Substitutions in a nanobody against a MarR family regulator

The target was a MarR family winged helix-turn-helix transcriptional regulator from Paracoccaceae.

Target sequence: MKQDTDRLGLLLHDAARAVRKRFEARTSHLGLSTAQWRLLAQLSREPRATQARLADLLDIEPISVSRLIDRMEQGGWVRREADPCDRRARLVVPTQKTLDAYAGITAIADEVYAEALQGIDPARRADLVTMLRTIATNLDVPASGECPHQTSKASR

Starting nanobody, numbered sequentially along the chain: QVQLVESGGGSVQPGGSLRLSCVVSGYTSDINIVGWFRQVPGKGLEWVSGIIRKGGSTYYADSVKGRFTISQDNAKNTVYLQMNSLKPEDTAMYYCAAIVFPPDDPIPYAYWGKGTQVTVSS

Every structure here, and every gain, loss or lack of change, was computed rather than measured.

After S57T+I99F+D105N+I107F, the binder was predicted to bind far more loosely. Neutralizing D105 in CDR3 removed its salt bridge to the target's R20. Nearby, I107 had nestled among the target's V19, R20, F23 and Y113, whereas the phenylalanine reached only V19 and R20. F99 still met the target's T106, and T57 gave up a glancing contact. No single substitution could be blamed, and the starting design remained the incumbent.

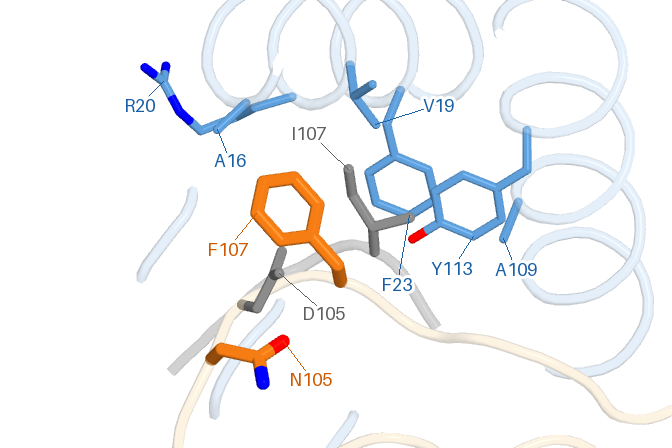
I107F and D105N near the target's V19, R20, F23 and Y113, with old side chains gray, new ones orange and target residues blue. Only one of the repeated predictions is pictured each time, with dashes for its possible hydrogen bonds; the discussion ignores those that don't recur across predictions.

Y59K+I99S was likely a severe setback. Y59 in CDR2 had rested on the target's L99, and I99 in CDR3 on its T106. Both packing side chains became polar, and the model could no longer place the binder with confidence.

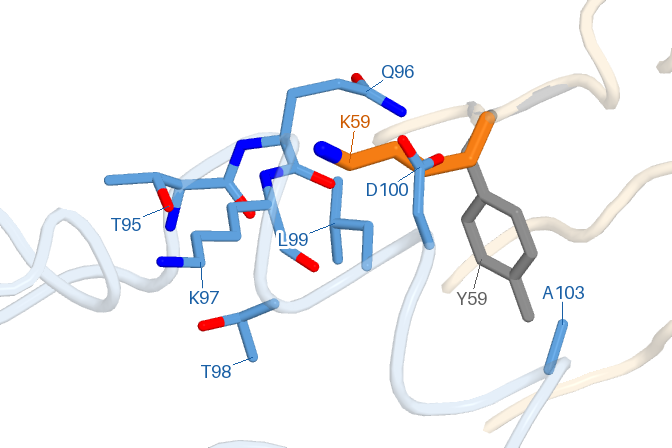
Y59K, laid onto the earlier design's pose, near the target's Q96, L99 and D100.

For N32W, the predicted verdict was strongly unfavorable. The CDR1 asparagine had fitted against the target's S44 and R45, and with tryptophan there was no reliable pose. A large indole probably could not be accommodated in this small, polar spot.

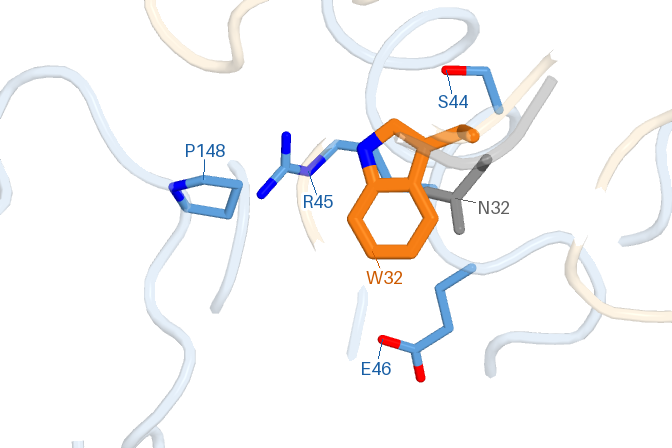
N32W beside the target's S44, R45 and E46.

The computed outcome of I99Q for engagement of the target was a heavy loss. Replacing the isoleucine that lay against the target's T106 was enough to leave the docking uncertain, suggesting that this position needed a nonpolar surface that an amide could not supply.

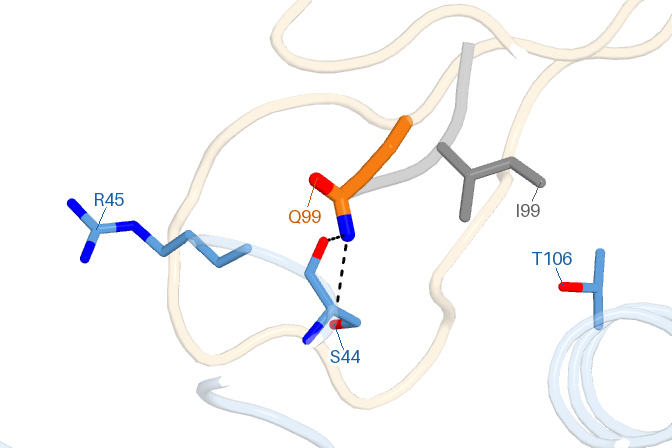
I99Q with the target's S44, R45 and T106.

Introduced into this binder, D30W+I107F was a predicted setback. D30 in CDR1 had only grazed the target's R45, and tryptophan found no lasting partner. This time F107 kept the target's V19, F23 and Y113 and traded R20 for A109, but the pose shifted. The ring may have fitted only by moving the binder, although W30 could also have been responsible.

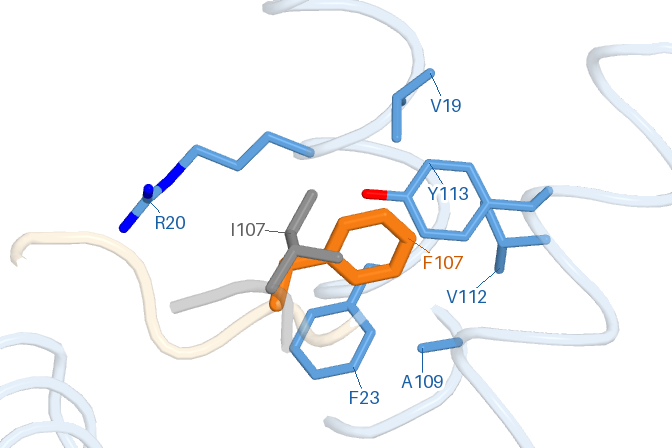
I107F among the target's V19, R20, F23, A109 and Y113.

After I33T+F101I+P102F+D104G, binding was expected to be much weaker. F101 in CDR3 had packed against the target's A41, S44, Y102 and I105, and I33 in CDR1 against the same Y102. Binder positions 102 and 104 had contributed little contact. No trustworthy pose emerged, plausibly because two neighboring hydrophobic contacts shrank while the loop's flexibility also changed.

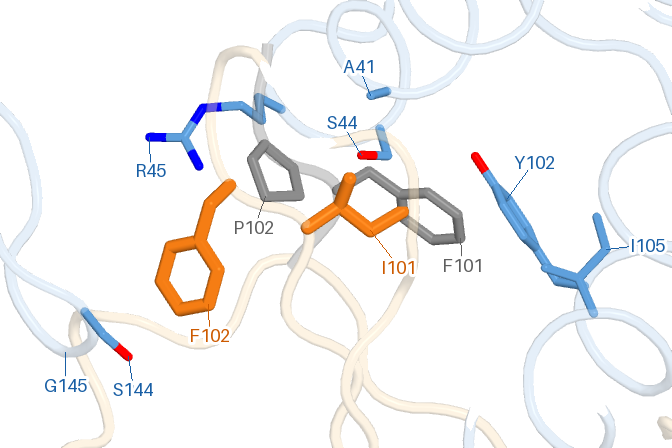
F101I and P102F near the target's A41, S44, R45, Y102 and I105.

I99G+D105S was likely a major setback. It removed both the side chain that met the target's T106 and the charge that paired with its R20. The binder's placement became uncertain, as with the earlier polar replacements of I99.

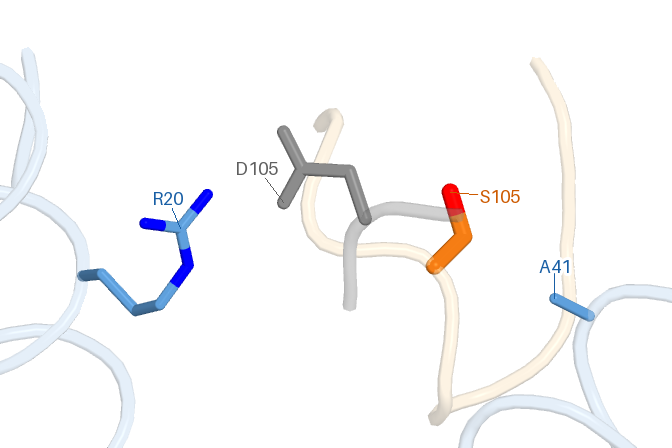
D105S, laid onto the earlier design's pose, with the target's R20 and A41.

For S29I+D30N, the modelled verdict was neutral. CDR1 position 29 made no sustained contact in either form, and position 30 exchanged a light touch on the target's R45 for one on G145. The binder's P106 picked up the target's R20, to no evident benefit, and the starting design stayed on.

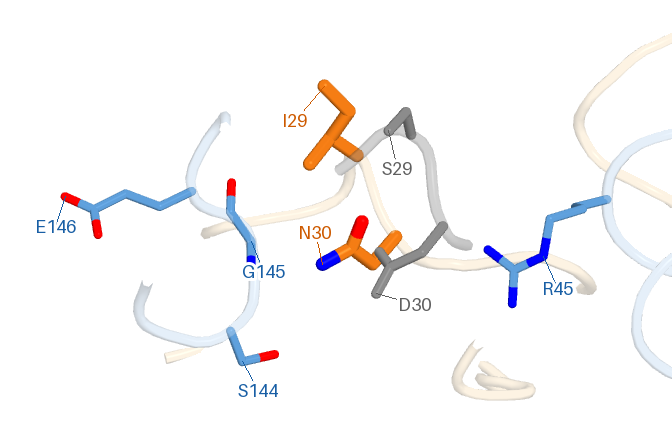
S29I and D30N near the target's R45, S144, G145 and E146.

The predicted outcome of Y59K was a large loss. Even with I99 intact, the lysine left no convincing pose. A flexible, charged chain was presumably a poor substitute for an aromatic face over the target's L99.

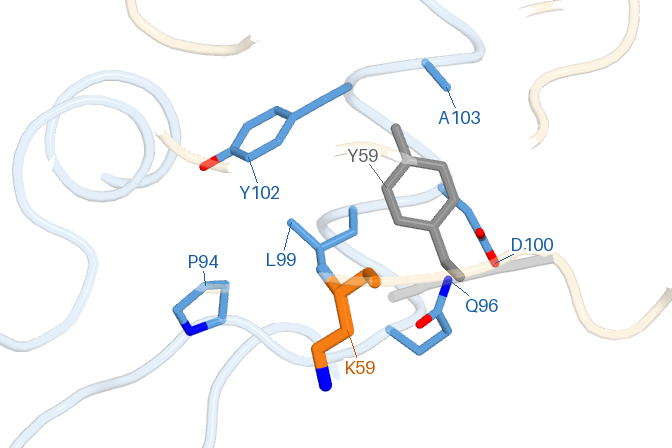
Y59K near the target's Q96, L99, D100 and A103.

Introduced alone, I52L was a predicted improvement for binding. The CDR2 isoleucine had reached only the target's L99, while leucine also met P47 and Y102. With the same volume but a branch farther from the backbone, it apparently filled this hydrophobic recess better. This candidate became the incumbent.

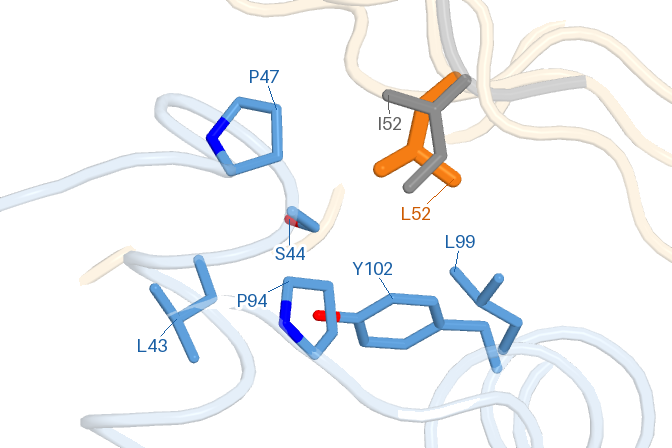
I52L among the target's P47, L99 and Y102.

After T28L+S57R+V100I+P102D, the binder was expected to bind more tightly. D102 in CDR3 formed a salt bridge with the target's R45, where proline had merely brushed A41. R57 in CDR2 packed on the target's L99 and hydrogen-bonded to the backbone of P94, though it came close to the like-charged R79. L28 in CDR1 reached the target's R156, and I100 made no persistent contact. The binder's I33 and F101 gained contacts, while its D105 lost the bridge to the target's R20, evidently a dispensable one here. Credit could not be divided, and all four substitutions were carried forward.

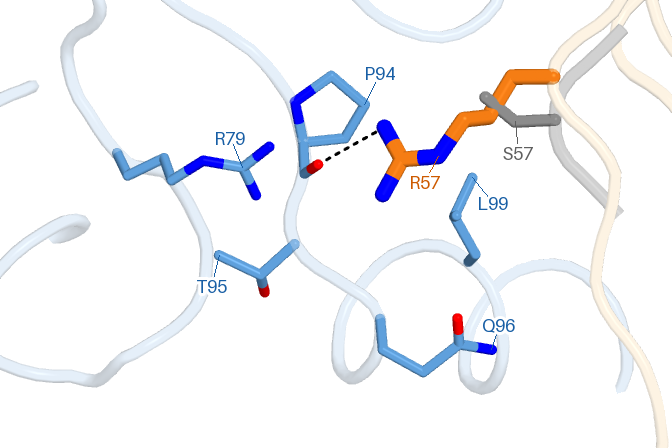
S57R near the target's R79, P94 and L99.

D102F+P103L was likely a serious setback. Phenylalanine abolished the salt bridge to the target's R45. The binder's P103 had packed against the target's R38, A41, Q42 and L58, with a backbone hydrogen bond to R38, and leucine kept only A41 and Q42. CDR1 and CDR2 lost contacts too, and the returning bridge from D105 to the target's R20 did not compensate. Proline's rigidity may have been holding the loop in place.

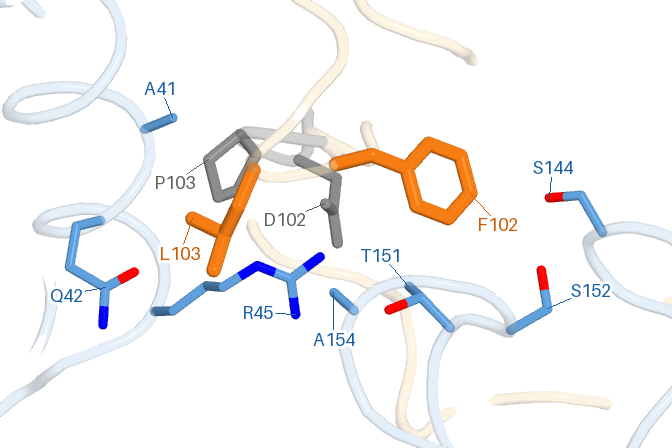
D102F and P103L near the target's A41, Q42 and R45.

For L52R+I100Q, the computed verdict was sharply unfavorable, with no dependable pose. I100 had no regular partner on the target, so the likelier cause was putting a charge where L52 had sat among the target's P47, L99 and Y102. An effect of glutamine on the shape of CDR3 could not be excluded.

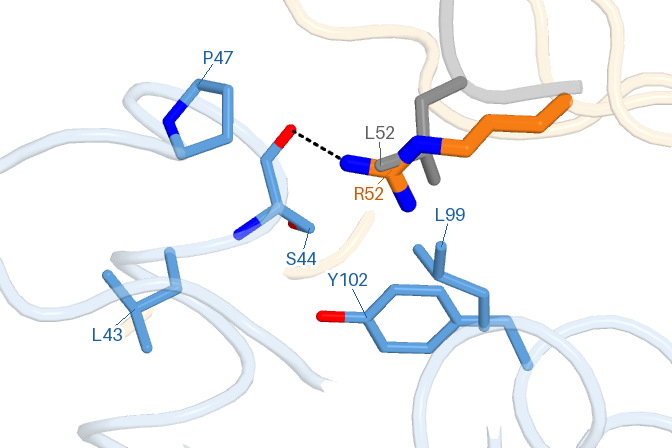
L52R with the target's P47, L99 and Y102.

The predicted outcome of V34T was essentially no change. Neither of these similarly shaped side chains engaged the target from this CDR1 position. The binder's Y27 gained a contact with the target's G145, but the incumbent was retained.

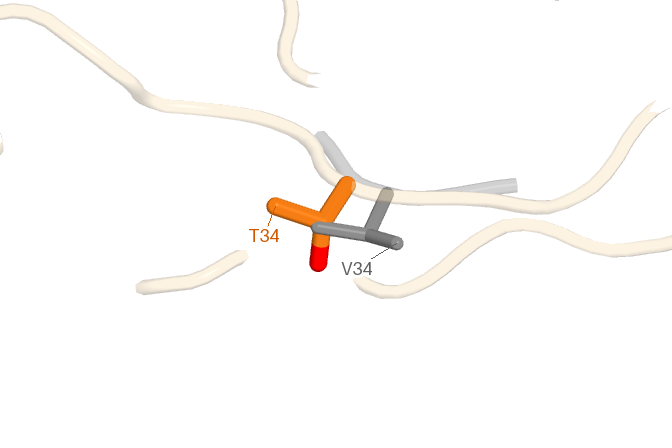
V34T, with no target residue close enough to be drawn.

Introduced into the incumbent, L28E+N32Q+I107D+Y111E was a large predicted setback, and the binder could not be confidently docked. N32 had hydrogen-bonded to the target's S44, a geometry that the longer glutamine might have spoiled. I107D put a carboxylate where isoleucine had met the target's hydrophobic V19, F23 and Y113. L28 had touched the target's R156, and Y111 had no stable partner. The changes at 32 and 107 were the natural suspects, but neither was isolated.

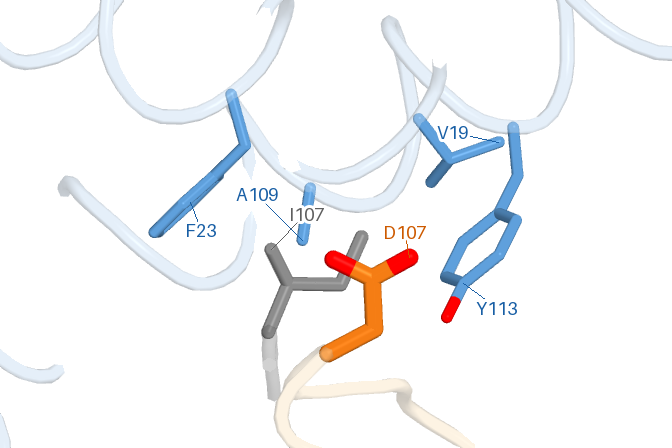
I107D, laid onto the earlier design's pose, among the target's V19, F23, A109 and Y113.

After K54H+I99W+F101L+I107P, the binder was predicted to bind more loosely. W99 extended from the target's T106 onto Y102 and A103, so bulk there could still be docked. However, F101 had spanned the target's W37, L40, A41, Y102 and I105, and leucine kept just A41 and Y102. P107 retained only the target's F23, and H54 in CDR2 largely gave up the lysine's packing on its E46 and P47. These losses seemed to outweigh the gain.

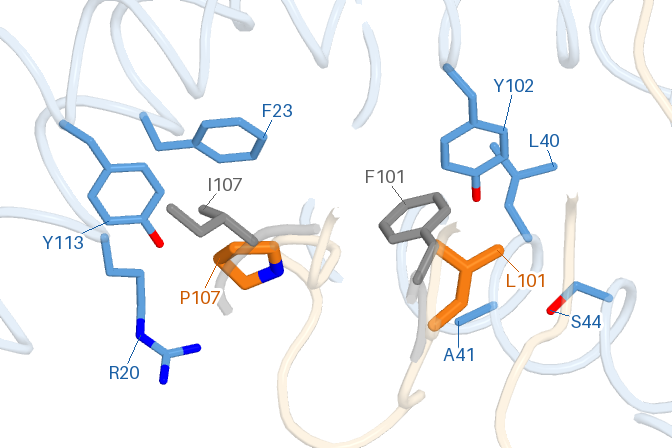
F101L and I107P near the target's F23, L40, A41, Y102 and Y113.

S29R+L52Y was likely a setback. R29, like its predecessors, found no steady partner. Y52 kept the target's P47 and L99 but exchanged Y102 for S44, while the neighboring binder residues K54 and R57 lost packing. The ring was probably too large for the recess that suited leucine.

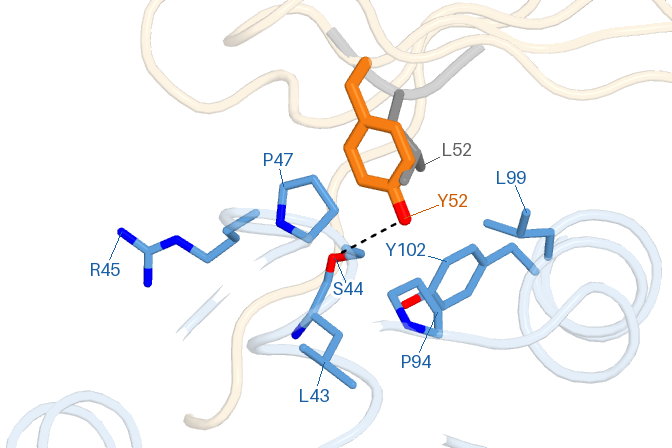
L52Y with the target's S44, P47, L99 and Y102.

For R57T+Y59F, the predicted verdict was favorable. Both new CDR2 side chains still lay against the target's L99. Threonine surrendered the hydrogen bond to the target's P94 but removed the positive charge near its R79, and phenylalanine preserved the ring without the hydroxyl. Relief of repulsion was a plausible reason, though the two were not separated. Both were kept.

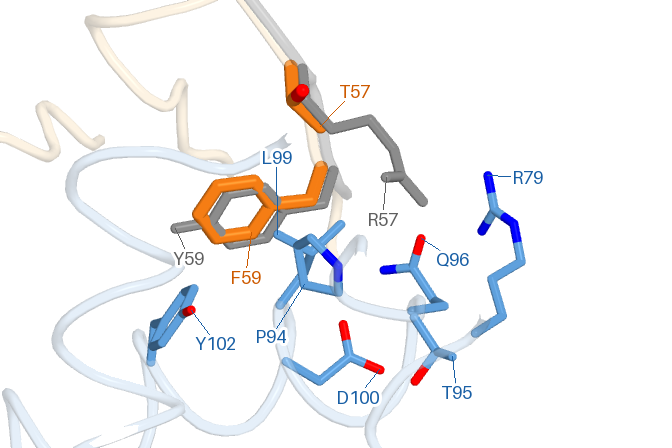
R57T and Y59F near the target's R79, P94 and L99.

That candidate was the best overall, with a confidently modelled interface and far better predicted binding than the start. It carried T28L, I52L, S57T, Y59F, V100I and P102D.

Final sequence: QVQLVESGGGSVQPGGSLRLSCVVSGYLSDINIVGWFRQVPGKGLEWVSGILRKGGTTFYADSVKGRFTISQDNAKNTVYLQMNSLKPEDTAMYYCAAIIFDPDDPIPYAYWGKGTQVTVSS

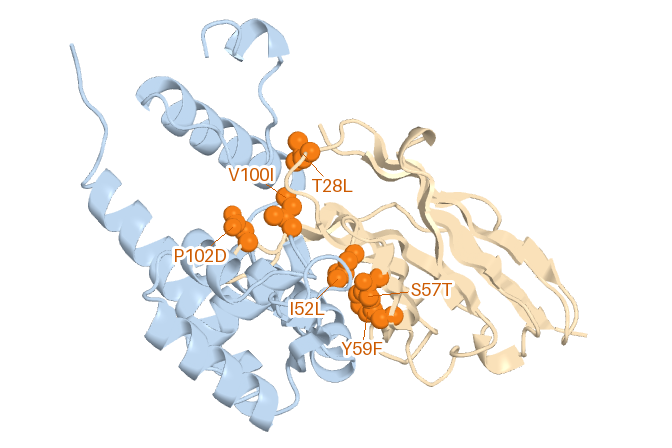
The final complex, with the target pale blue, the binder pale orange and side chains that differ from the start as orange spheres.

The predictions favored a binder that covered the target's helical face with well-fitted nonpolar side chains. In CDR3, that meant a hydrophobic residue such as isoleucine at 99 against the target's T106, phenylalanine at 101 among its W37, L40, A41, Y102 and I105, and proline at 103 beside its R38 and Q42. I107 and P108 covered the patch around the target's F23, while the framework's F37 and W47 lay on its T106 and A103. Around the target's L99, the preference was for leucine at 52, an aromatic ring at 59 and, less certainly, uncharged threonine at 57.

At the polar edge, the predictions favored compact N32 against the target's S44, and acidic residues near its arginines. Those pairings were changeable: in the final model, the binder's D30 rather than D102 bridged to the target's R45, and D104 to its R38. The things to avoid were polar or charged replacements at binder positions 52, 59, 99 and 107, extra bulk at 32 and 52, and a smaller side chain at 101, although only N32W, Y59K and I99Q showed such a predicted cost on their own.